Side-chain swaps in a minibinder against 3-hydroxyacyl-ACP dehydratase

The target is 3-hydroxyacyl-ACP dehydratase from an unclassified member of the Bacteroidota.

Target sequence: MLINDLYKYNIISKTDSEIRASIILNKDNLIYKGHFPNIPITPGVCQILIIKEILKKELKINLMIELLSEVKFLAMHNPLEKAQIESIINYKYTDTGRISVTGLLYSDEIKYLKFKGEFK

Starting binder sequence: MDLDDFEFTVTLRPPPDDGEGVLKFERKRGGKVQKTVRIENEDEIAAALNDNPDDPLFKARLKDAIALYRLVQQ

Folding the sequences together gives this model.
Amino acid sequence: MLINDLYKYNIISKTDSEIRASIILNKDNLIYKGHFPNIPITPGVCQILIIKEILKKELKINLMIELLSEVKFLAMHNPLEKAQIESIINYKYTDTGRISVTGLLYSDEIKYLKFKGEFK
Amino acid sequence: MDLDDFEFTVTLRPPPDDGEGVLKFERKRGGKVQKTVRIENEDEIAAALNDNPDDPLFKARLKDAIALYRLVQQ
């Protein structure tokens, strides 16, 4: 849904429990109109959806957000200041067939968002 | 206001069989909760947006939390 419209991504590394990805945001996407009238900001909900879509594509499964036990909004992301960001995605299949996920979005010294949740 | 000193956190619980999910949205400073918004159903969303501070950052993060709440409700 958001892939190739809001962002593109490349895999930096992938294991059975961790994905590291480089993400390039499309600063011309319509979602950047209307946030702080003069400052484009990547919505936190979109950041979580980006991680979900990367997981879906890389694991070749359908995913729905079941639970978000913690979401921390740490810094605002402005694609005009930094279009390329990185993600660390840690995941583990649970006994119930759900996927336990921890996600981090950051660039250099700035962490934008961290979350913990379960997908199914 | 010093935007770098605030942390915003969201906790979302899935809907039970006969109800709706629960959203807890918190603004923290130095690890201490400064403001809490709790939404237990869709009818409370309009009030949460209208009755809380009009600070742009607070509103932007609350709108993020509400969007996440609606995703979990589906």
């Amino acid at each position: 849904m958001l892939i190739n419209d809001l962002y593109k991504y490349n895999i930096i590394s992938k294991t059975d429990s961790e994905i590291r990805a480089s993400i390039i945001l499309n600063k011309d996407n319509l979602i950047y109109k209307g946030h702080f009238p003069n400052i484009p900001i990547t919505p936190g909900v979109c950041q979580i959806l980006i991680i979900k879509e990367i997981l879906k594509k890389e694991l070749k499964i359908n995913l729905m957000i079941e639970l978000l036990s913690e979401v921390k909004f740490l810094a605002m992301h402005n694609p005009l200041e930094k279009a390329q960001i990185e993600s660390i995605i840690n995941y583990k299949y649970t006994d119930t067939g759900r996927i336990s996920v921890t996600g981090l979005l950051y660039s250099d010294e700035i962490k934008y968002l961290k979350f913990k949740g379960e997908f199914k | 206001m010093d935007l770098d000193d605030f942390e915003f956190t969201v906790t979302l619980r899935p809907p039970p069989d006969d109800g709706e999910g629960v959203l807890k949205f918190e603004r923290k400073r130095g690890g201490k909760v400064q403001k809490t918004v709790r939404i237990e159903n869709e009818d409370e969303i309009a009030a949460a947006l209208n009755d809380n501070p009009d600070d742009p950052l607070f509103k932007a993060r609350l709108k993020d939390a509400i969007a996440l709440y609606r995703l979990v409700q589906q």

Nothing here has been tested at the bench; the structures and all effects on binding are a model's predictions.

Would L3M be likely to compromise the binder's hold on the target? Unlikely; the predicted hold stays about the same. Binder position 3 lies in a loop, and neither leucine nor methionine makes a lasting contact with the target from there. The starting design remains the best design so far.

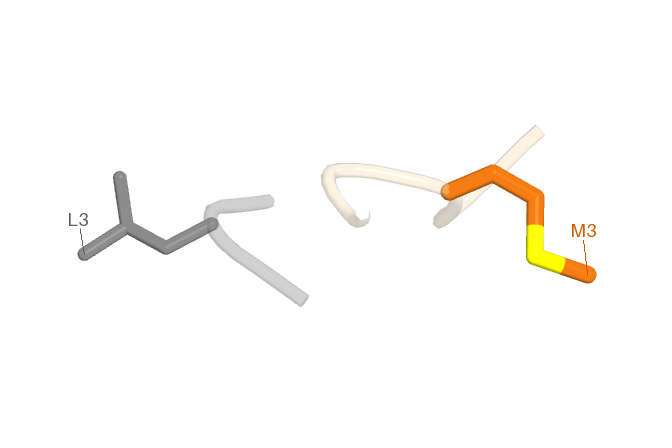
Close-up of L3M with the old binder laid onto the new pose, the old side chain gray and the new one orange; target residues, blue in other close-ups, are too distant to be drawn. Here and below, any dashes link polar atoms that lie close in one sampled model; the description keeps to bonds found in a majority of the models.

Does V10T/P14S/A67V tend to improve or spoil binding? It is predicted to spoil it. In the binder's first strand, T10 keeps the backbone hydrogen bond to target V71 but loses valine's contact with target F73. In the following loop, S14 gains hydrogen bonds to the backbone of target I65 and E66. In the second helix, V67 still meets target V45, but nearby binder D64 loses its hydrogen bond to that residue. The losses may outweigh the gains, though no one swap can be blamed, and all are dropped.

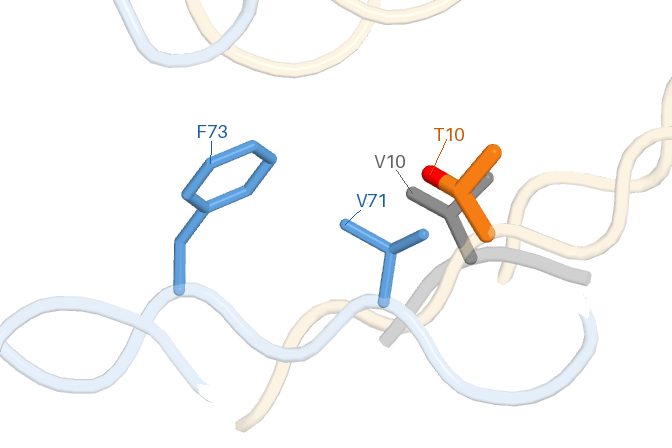
V10T is shown with target V71 and F73.

Should V10A be a priority when choosing which binders to make? Yes; predicted binding rises. Alanine keeps the backbone hydrogen bond to target V71 while giving up valine's packing against target V71 and F73. Elsewhere, binder T9, P14 and R61 gain contacts with target K72, L67 and M76, respectively, so a smaller side chain may let the binder settle more closely. V10A is carried forward.

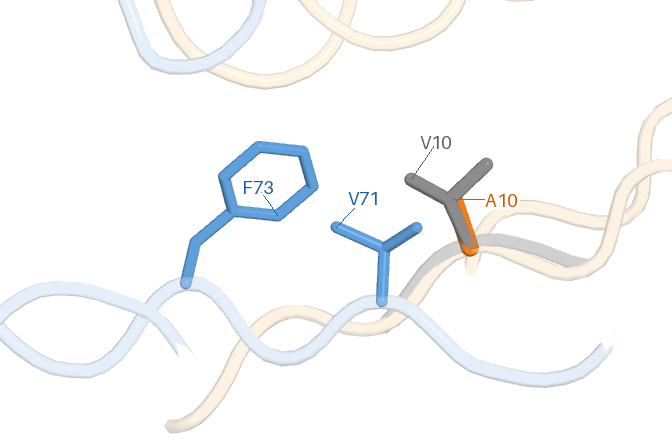
V10A is shown with target V71 and F73.

What does L68K do to complex formation? Complex formation is predicted to be strongly disfavoured. Binder L68, in the second helix, sits among target V45, I48, L68 and V71, and with lysine there the model cannot place the binder reliably. The likely reason is the cost of burying a charge in a hydrophobic patch. Leucine stays.

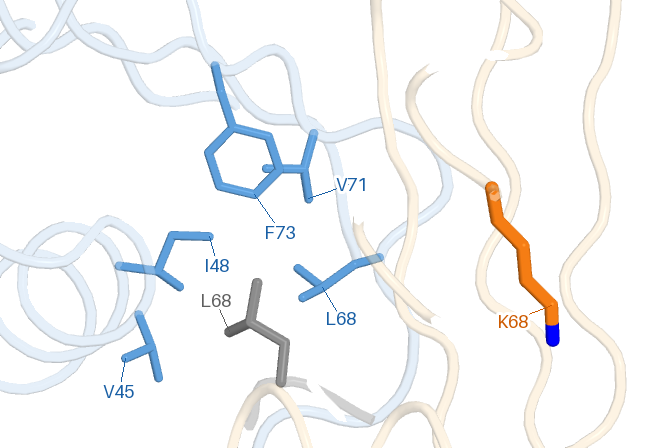
L68K, laid onto the earlier design's pose, is shown with target V45, I48, L68, V71 and F73.

Does T11S make this a weaker binder? Not weaker, just about equivalent in the prediction. In the first strand, binder T11 rests against target S69 and hydrogen-bonds to its backbone, whereas serine only grazes target L68 and S69. Those threonine contacts seem dispensable, or are offset by a new one between binder F25 and target F73. The swap is not kept.

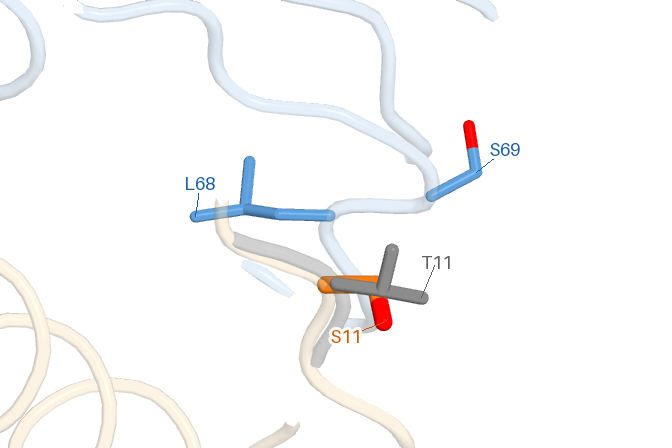
T11S is shown with target L68 and S69.

Is F8W/L12F/F25M likely to compromise the hold on the target? Yes, the predicted hold is far weaker. In the first strand, W8 and F12 keep their backbone hydrogen bonds to target F73 and L68, and F12 also reaches target V71. In the second strand, M25 loses a faint contact with target F73. Binder T11 no longer bonds to target S69, so bulkier rings may disturb the strand pairing, but the contacts do not readily explain so large a drop. The set is discarded.

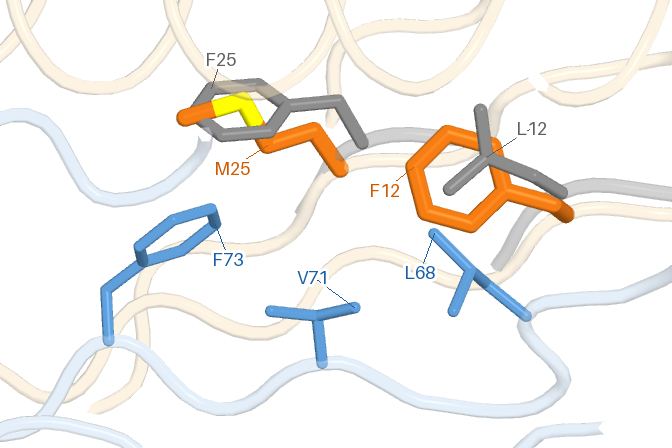
L12F and F25M are shown with target L68, V71 and F73.

Would F8Y/D64A/A67G tend to improve binding or spoil it? In the model it spoils it badly. Binder Y8 makes the same contacts as phenylalanine. In the second helix, A64 loses aspartate's hydrogen bonds to the backbone of target G44 and V45, along with its packing against P43 and G44, and G67 hardly reaches target V45. Losing that polar anchor is a plausible cause, although this round does not isolate it. None of the swaps is kept.

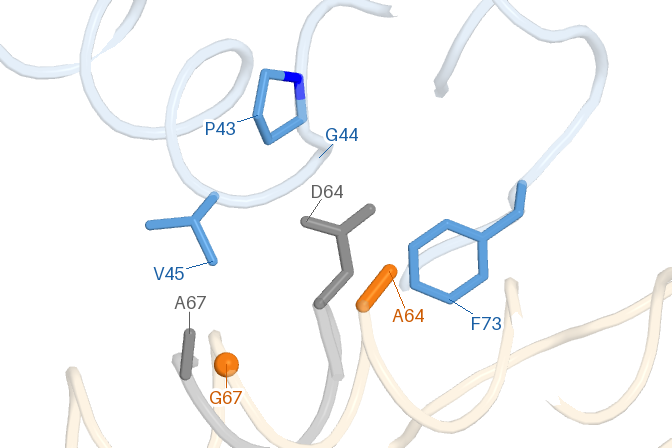
D64A and A67G are shown with target P43, G44, V45 and F73.

Does P56K/A60F/R61N deserve priority among binders to make? No; predicted binding falls. Along the second helix, K56 leans on target F36, and F60 reaches target F36, I41 and M76. However, N61 gives up arginine's packing against target F73 and M76 and its hydrogen bond to the A75 backbone, while binder T11 lets go of target S69. A short polar residue may suit the greasy surface near position 61 poorly. The best design so far still carries only V10A.

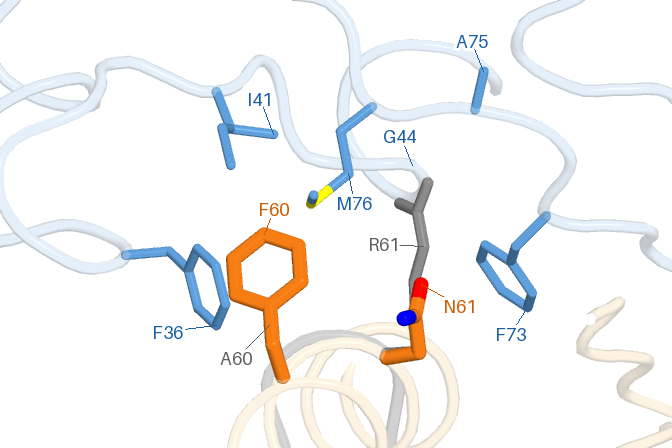
R61N and A60F are shown with target F36, I41, G44, F73, A75 and M76.

How does A10K/L12V/Q74Y affect complex formation? It is predicted to disfavour it strongly. Binder positions 10 and 12 lose their backbone hydrogen bonds to target V71 and L68, and the pose shifts: binder F6 now pairs with target F73, and binder F8 with target V71. The terminal Y74, like the glutamine it replaces, only skims the target. The strand has slipped out of register, perhaps because a long, charged lysine cannot fit where alanine sits. The swaps are dropped.

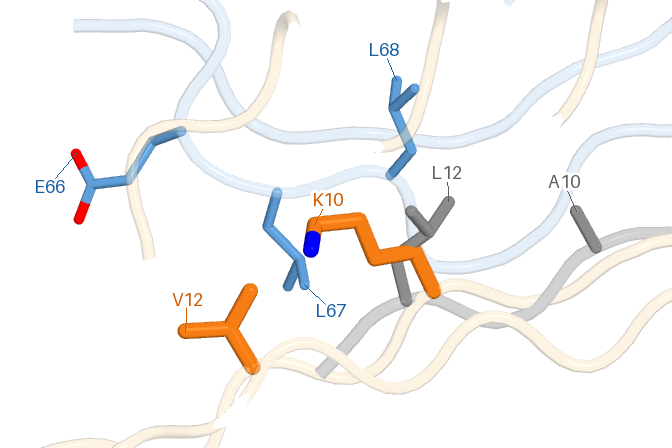
A10K and L12V are shown with target E66, L67 and L68, the old binder laid onto the new pose.

Is the binder weaker with A10V/D64E/Y69F? Yes, it is predicted to be much weaker. Binder V10 touches target F73 again but undoes the earlier favourable swap. E64 keeps the hydrogen bond to target G44 and loses the one to V45, and binder A67 also loses V45, suggesting that glutamate is too long for this site. Binder position 69 makes no lasting target contact with either ring. Nothing is carried forward.

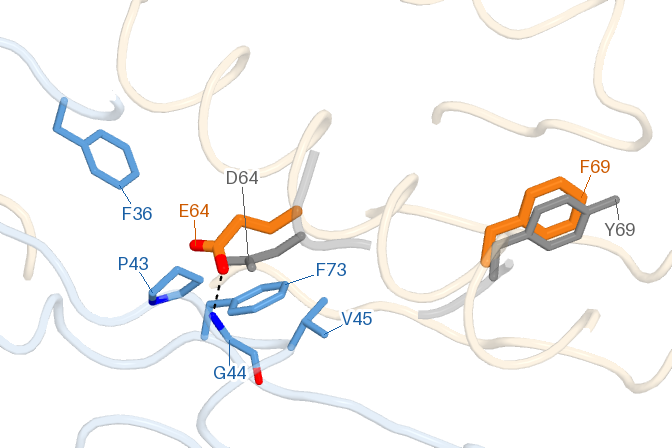
D64E and Y69F are shown with target F36, P43, G44, V45 and F73.

Would L57G/A60L/A65V be expected to loosen the binder's hold? Yes, the modelled hold is far looser. In the second helix, G57 all but loses leucine's contact with target M76, and binder R61 loses M76 too, although L60 now meets target I41 and M76, and V65 meets target F73. Glycine and valine both favour helices less than the residues they replace, which may matter more than this exchange of contacts. The set is left behind.

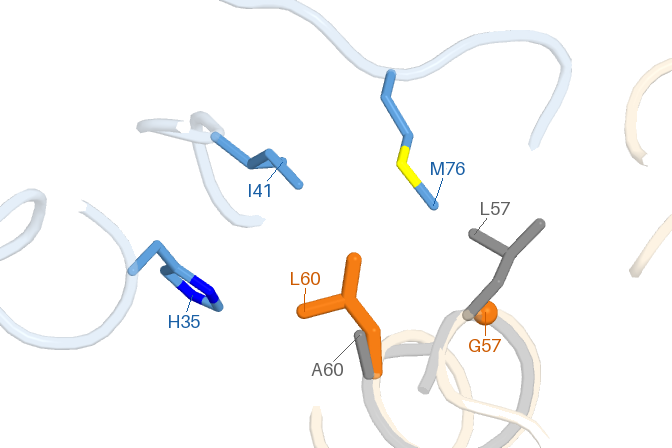
A60L and L57G are shown with target H35, I41 and M76.

Does P56A/A65E/L68Y tend to help or harm binding? It is predicted to harm it greatly. Before these second-helix swaps, binder P56 and A65 lightly brush target F36 and F73, respectively, and binder L68 fills the hydrophobic patch. Afterwards no dependable arrangement of the complex emerges. A large, polar-tipped ring in that patch or a charge beside target F73 could each be responsible. The best design so far is unchanged.

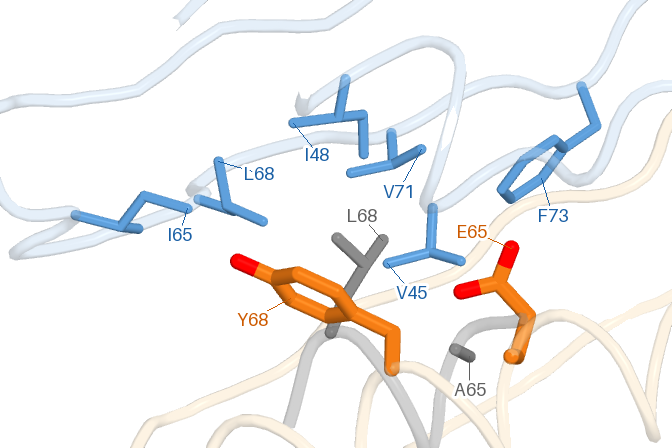
L68Y and A65E are shown with target V45, I48, I65, L68, V71 and F73.

Should L3M/F8Y/A60F move up the list of binders to make? Yes; computed binding improves. Where binder A60 only grazes target M76, F60 lies against F36, I41 and P43 in a target loop, and binder L57 also gains F36. Binder Y8 preserves the contacts with target F73, and M3 just brushes target F36. The ring at 60 looks the likeliest contributor, but it is not tested alone and also appears in the unfavourable P56K/A60F/R61N. All three swaps join V10A.

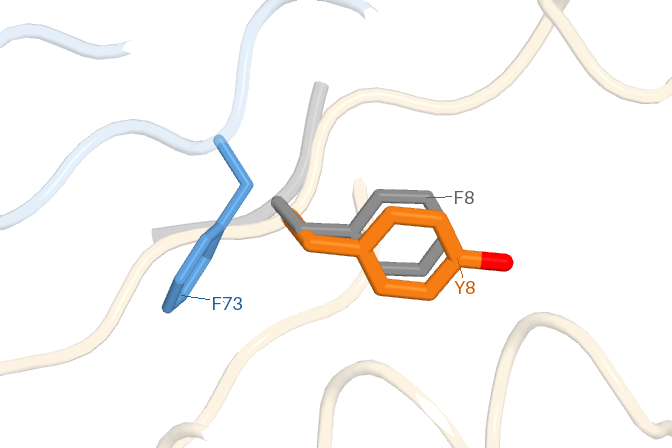
F8Y is shown with target F73.

What is the effect of D64E/L68R/Q74S on complex formation? Complex formation is predicted to be heavily disfavoured. The model finds no trustworthy placement, so there are no new contacts to compare. The swaps alter the binder's anchor on target G44 and V45, the leucine in the hydrophobic patch, and a terminal residue that scarcely meets target M64. Arginine probably poses the same buried-charge problem as lysine, and glutamate may add to it. All are rejected.

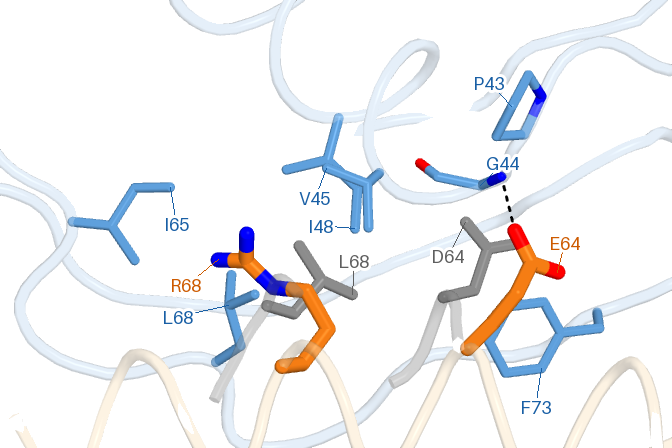
D64E and L68R are shown with target P43, G44, V45, I48, I65, L68 and F73.

Does F60L/R61M/V72W weaken the binder? No, predicted binding is roughly equivalent. Binder L60 exchanges the ring's contacts with target F36, I41 and P43 for M76, and M61 stays against target F73 but loses the hydrogen bond to A75. At the other end of the helix, W72 rests on target I65 and hydrogen-bonds to the backbone of I65 and E66, which valine hardly reaches. Gains and losses may cancel, and the swaps are not adopted.

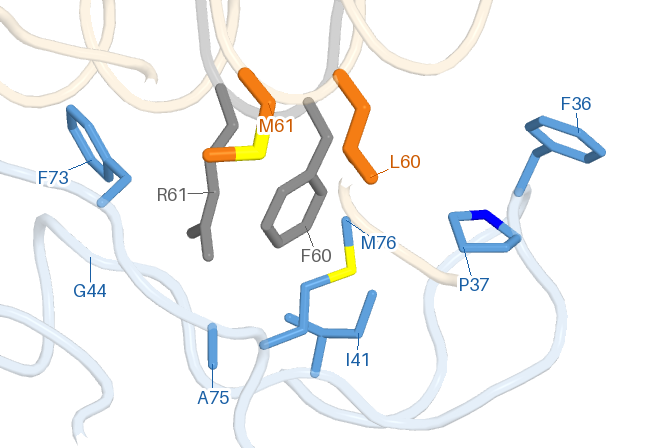
F60L and R61M are shown with target F36, P37, I41, G44, F73, A75 and M76.

Might E7P/L68F/V72M compromise the hold on the target? Yes, it is predicted to do so severely. Binder F68 still occupies the hydrophobic patch, adding target G44 and F73 but losing V71, and M72 settles against target L67 and L68. Meanwhile binder T11 loses target S69, and binder L71 loses target L49. The larger ring may wedge the helix outward, or P7, which lacks a backbone NH, may distort the first strand. This round cannot separate those causes, and its swaps are dropped.

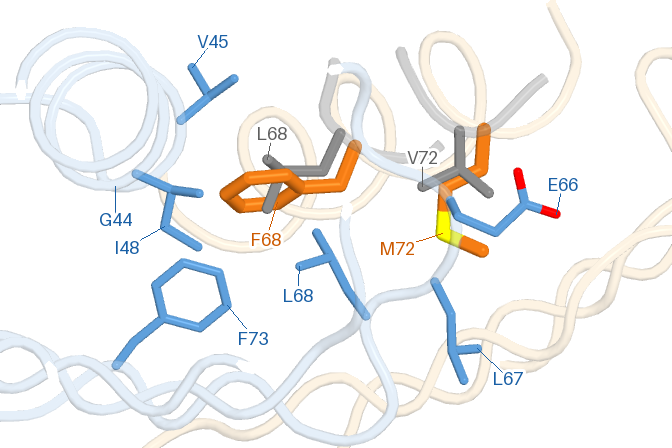
L68F and V72M are shown with target G44, V45, I48, E66, L67, L68 and F73.

Does D64S tend to improve or spoil binding? In the model it seems to do neither. Serine loses aspartate's contact with target P43 but keeps the hydrogen bonds to the backbone of G44 and V45, at the start of a target helix. This suggests that the site needs a short hydrogen-bonding side chain more than a negative charge. The best design so far retains D64.

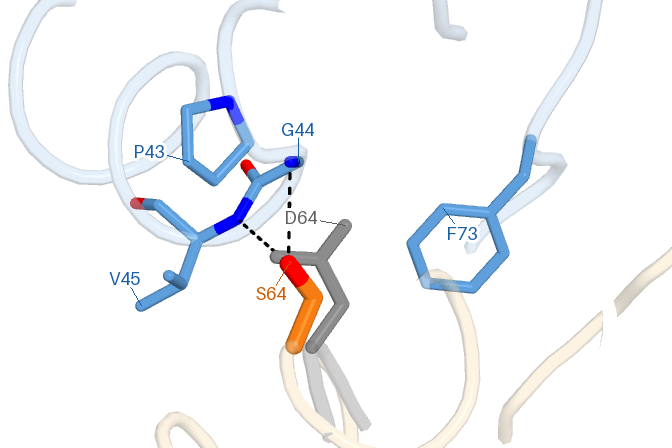
D64S is shown with target P43, G44, V45 and F73.

Is L12V/R13Y/R61I worth prioritizing? Yes; binding is expected to rise. In the first strand, V12 keeps leucine's backbone hydrogen bond and packing with target L68, and Y13 makes a glancing contact with target L67. Binder I61 gives up the hydrogen bond to target A75 but lies against F73 and M76. Binder M1 also gains target M76, and M3 gains target F73 and L74. Better hydrophobic cover here may explain the gain, though no swap is isolated. All three are carried forward.

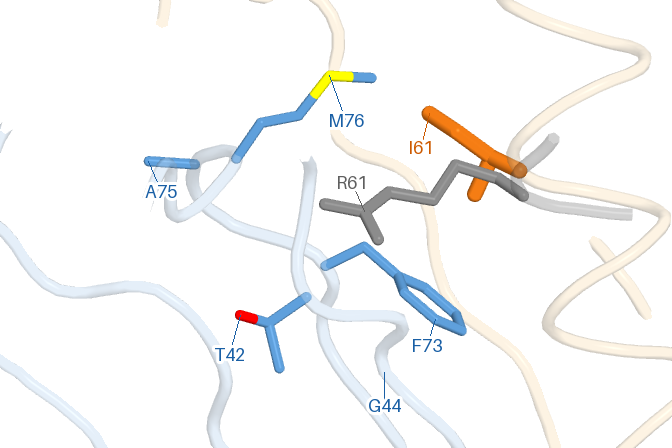
R61I is shown with target T42, G44, F73, A75 and M76.

What does D64A alone do to complex formation? Complex formation is predicted to be disfavoured. Alanine still touches target F73 but loses the packing against P43 and G44 and the hydrogen bonds to G44 and V45. Since serine keeps those bonds at no evident cost, their loss is the likely cause. Aspartate stays.

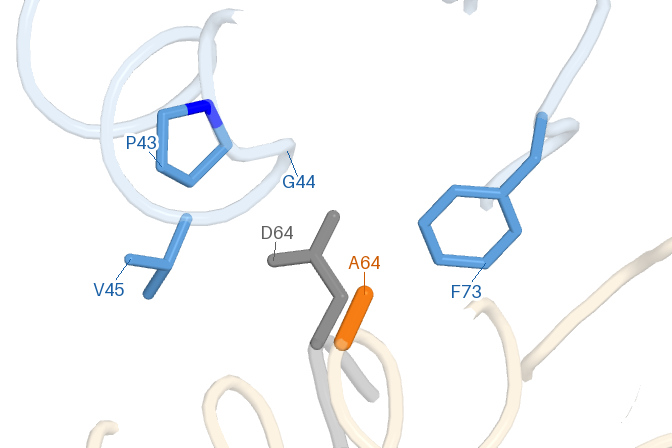
D64A is shown with target P43, G44, V45 and F73.

The best design overall carries L3M/F8Y/V10A/L12V/R13Y/A60F/R61I. It is predicted to bind far better than the starting design, and its interface is modelled with confidence.

Final binder sequence: MDMDDFEYTATVYPPPDDGEGVLKFERKRGGKVQKTVRIENEDEIAAALNDNPDDPLFKFILKDAIALYRLVQQ

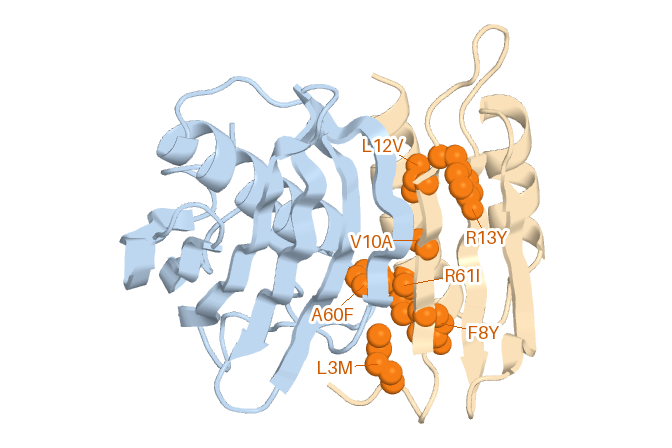
The whole final complex is shown with the target pale blue, the binder pale orange and the side chains that differ from the start as orange spheres.

The predictions favour a binder whose first strand pairs, through the backbone at positions 8, 10 and 12, with target F73, V71 and L68. Alanine is preferred to valine at 10, while phenylalanine or tyrosine serves at 8 and leucine or valine at 12. On the binder's second helix, they favour leucine at 68 for the patch formed by target V45, I48, L68 and V71, and aspartate or serine at 64 to bond with the backbone of target G44 and V45. Phenylalanine at 60, against target F36 and I41, and isoleucine at 61, against target F73 and M76, also appear suitable, though their support comes only from combined swaps.

The clearest things to avoid, by these predictions, are lysine at binder position 68 and alanine at 64. With less certainty, because other swaps accompany them, the predictions also count against arginine or an aromatic ring at 68, glutamate at 64, lysine at 10, and residues likely to distort the binder's paired strand or second helix.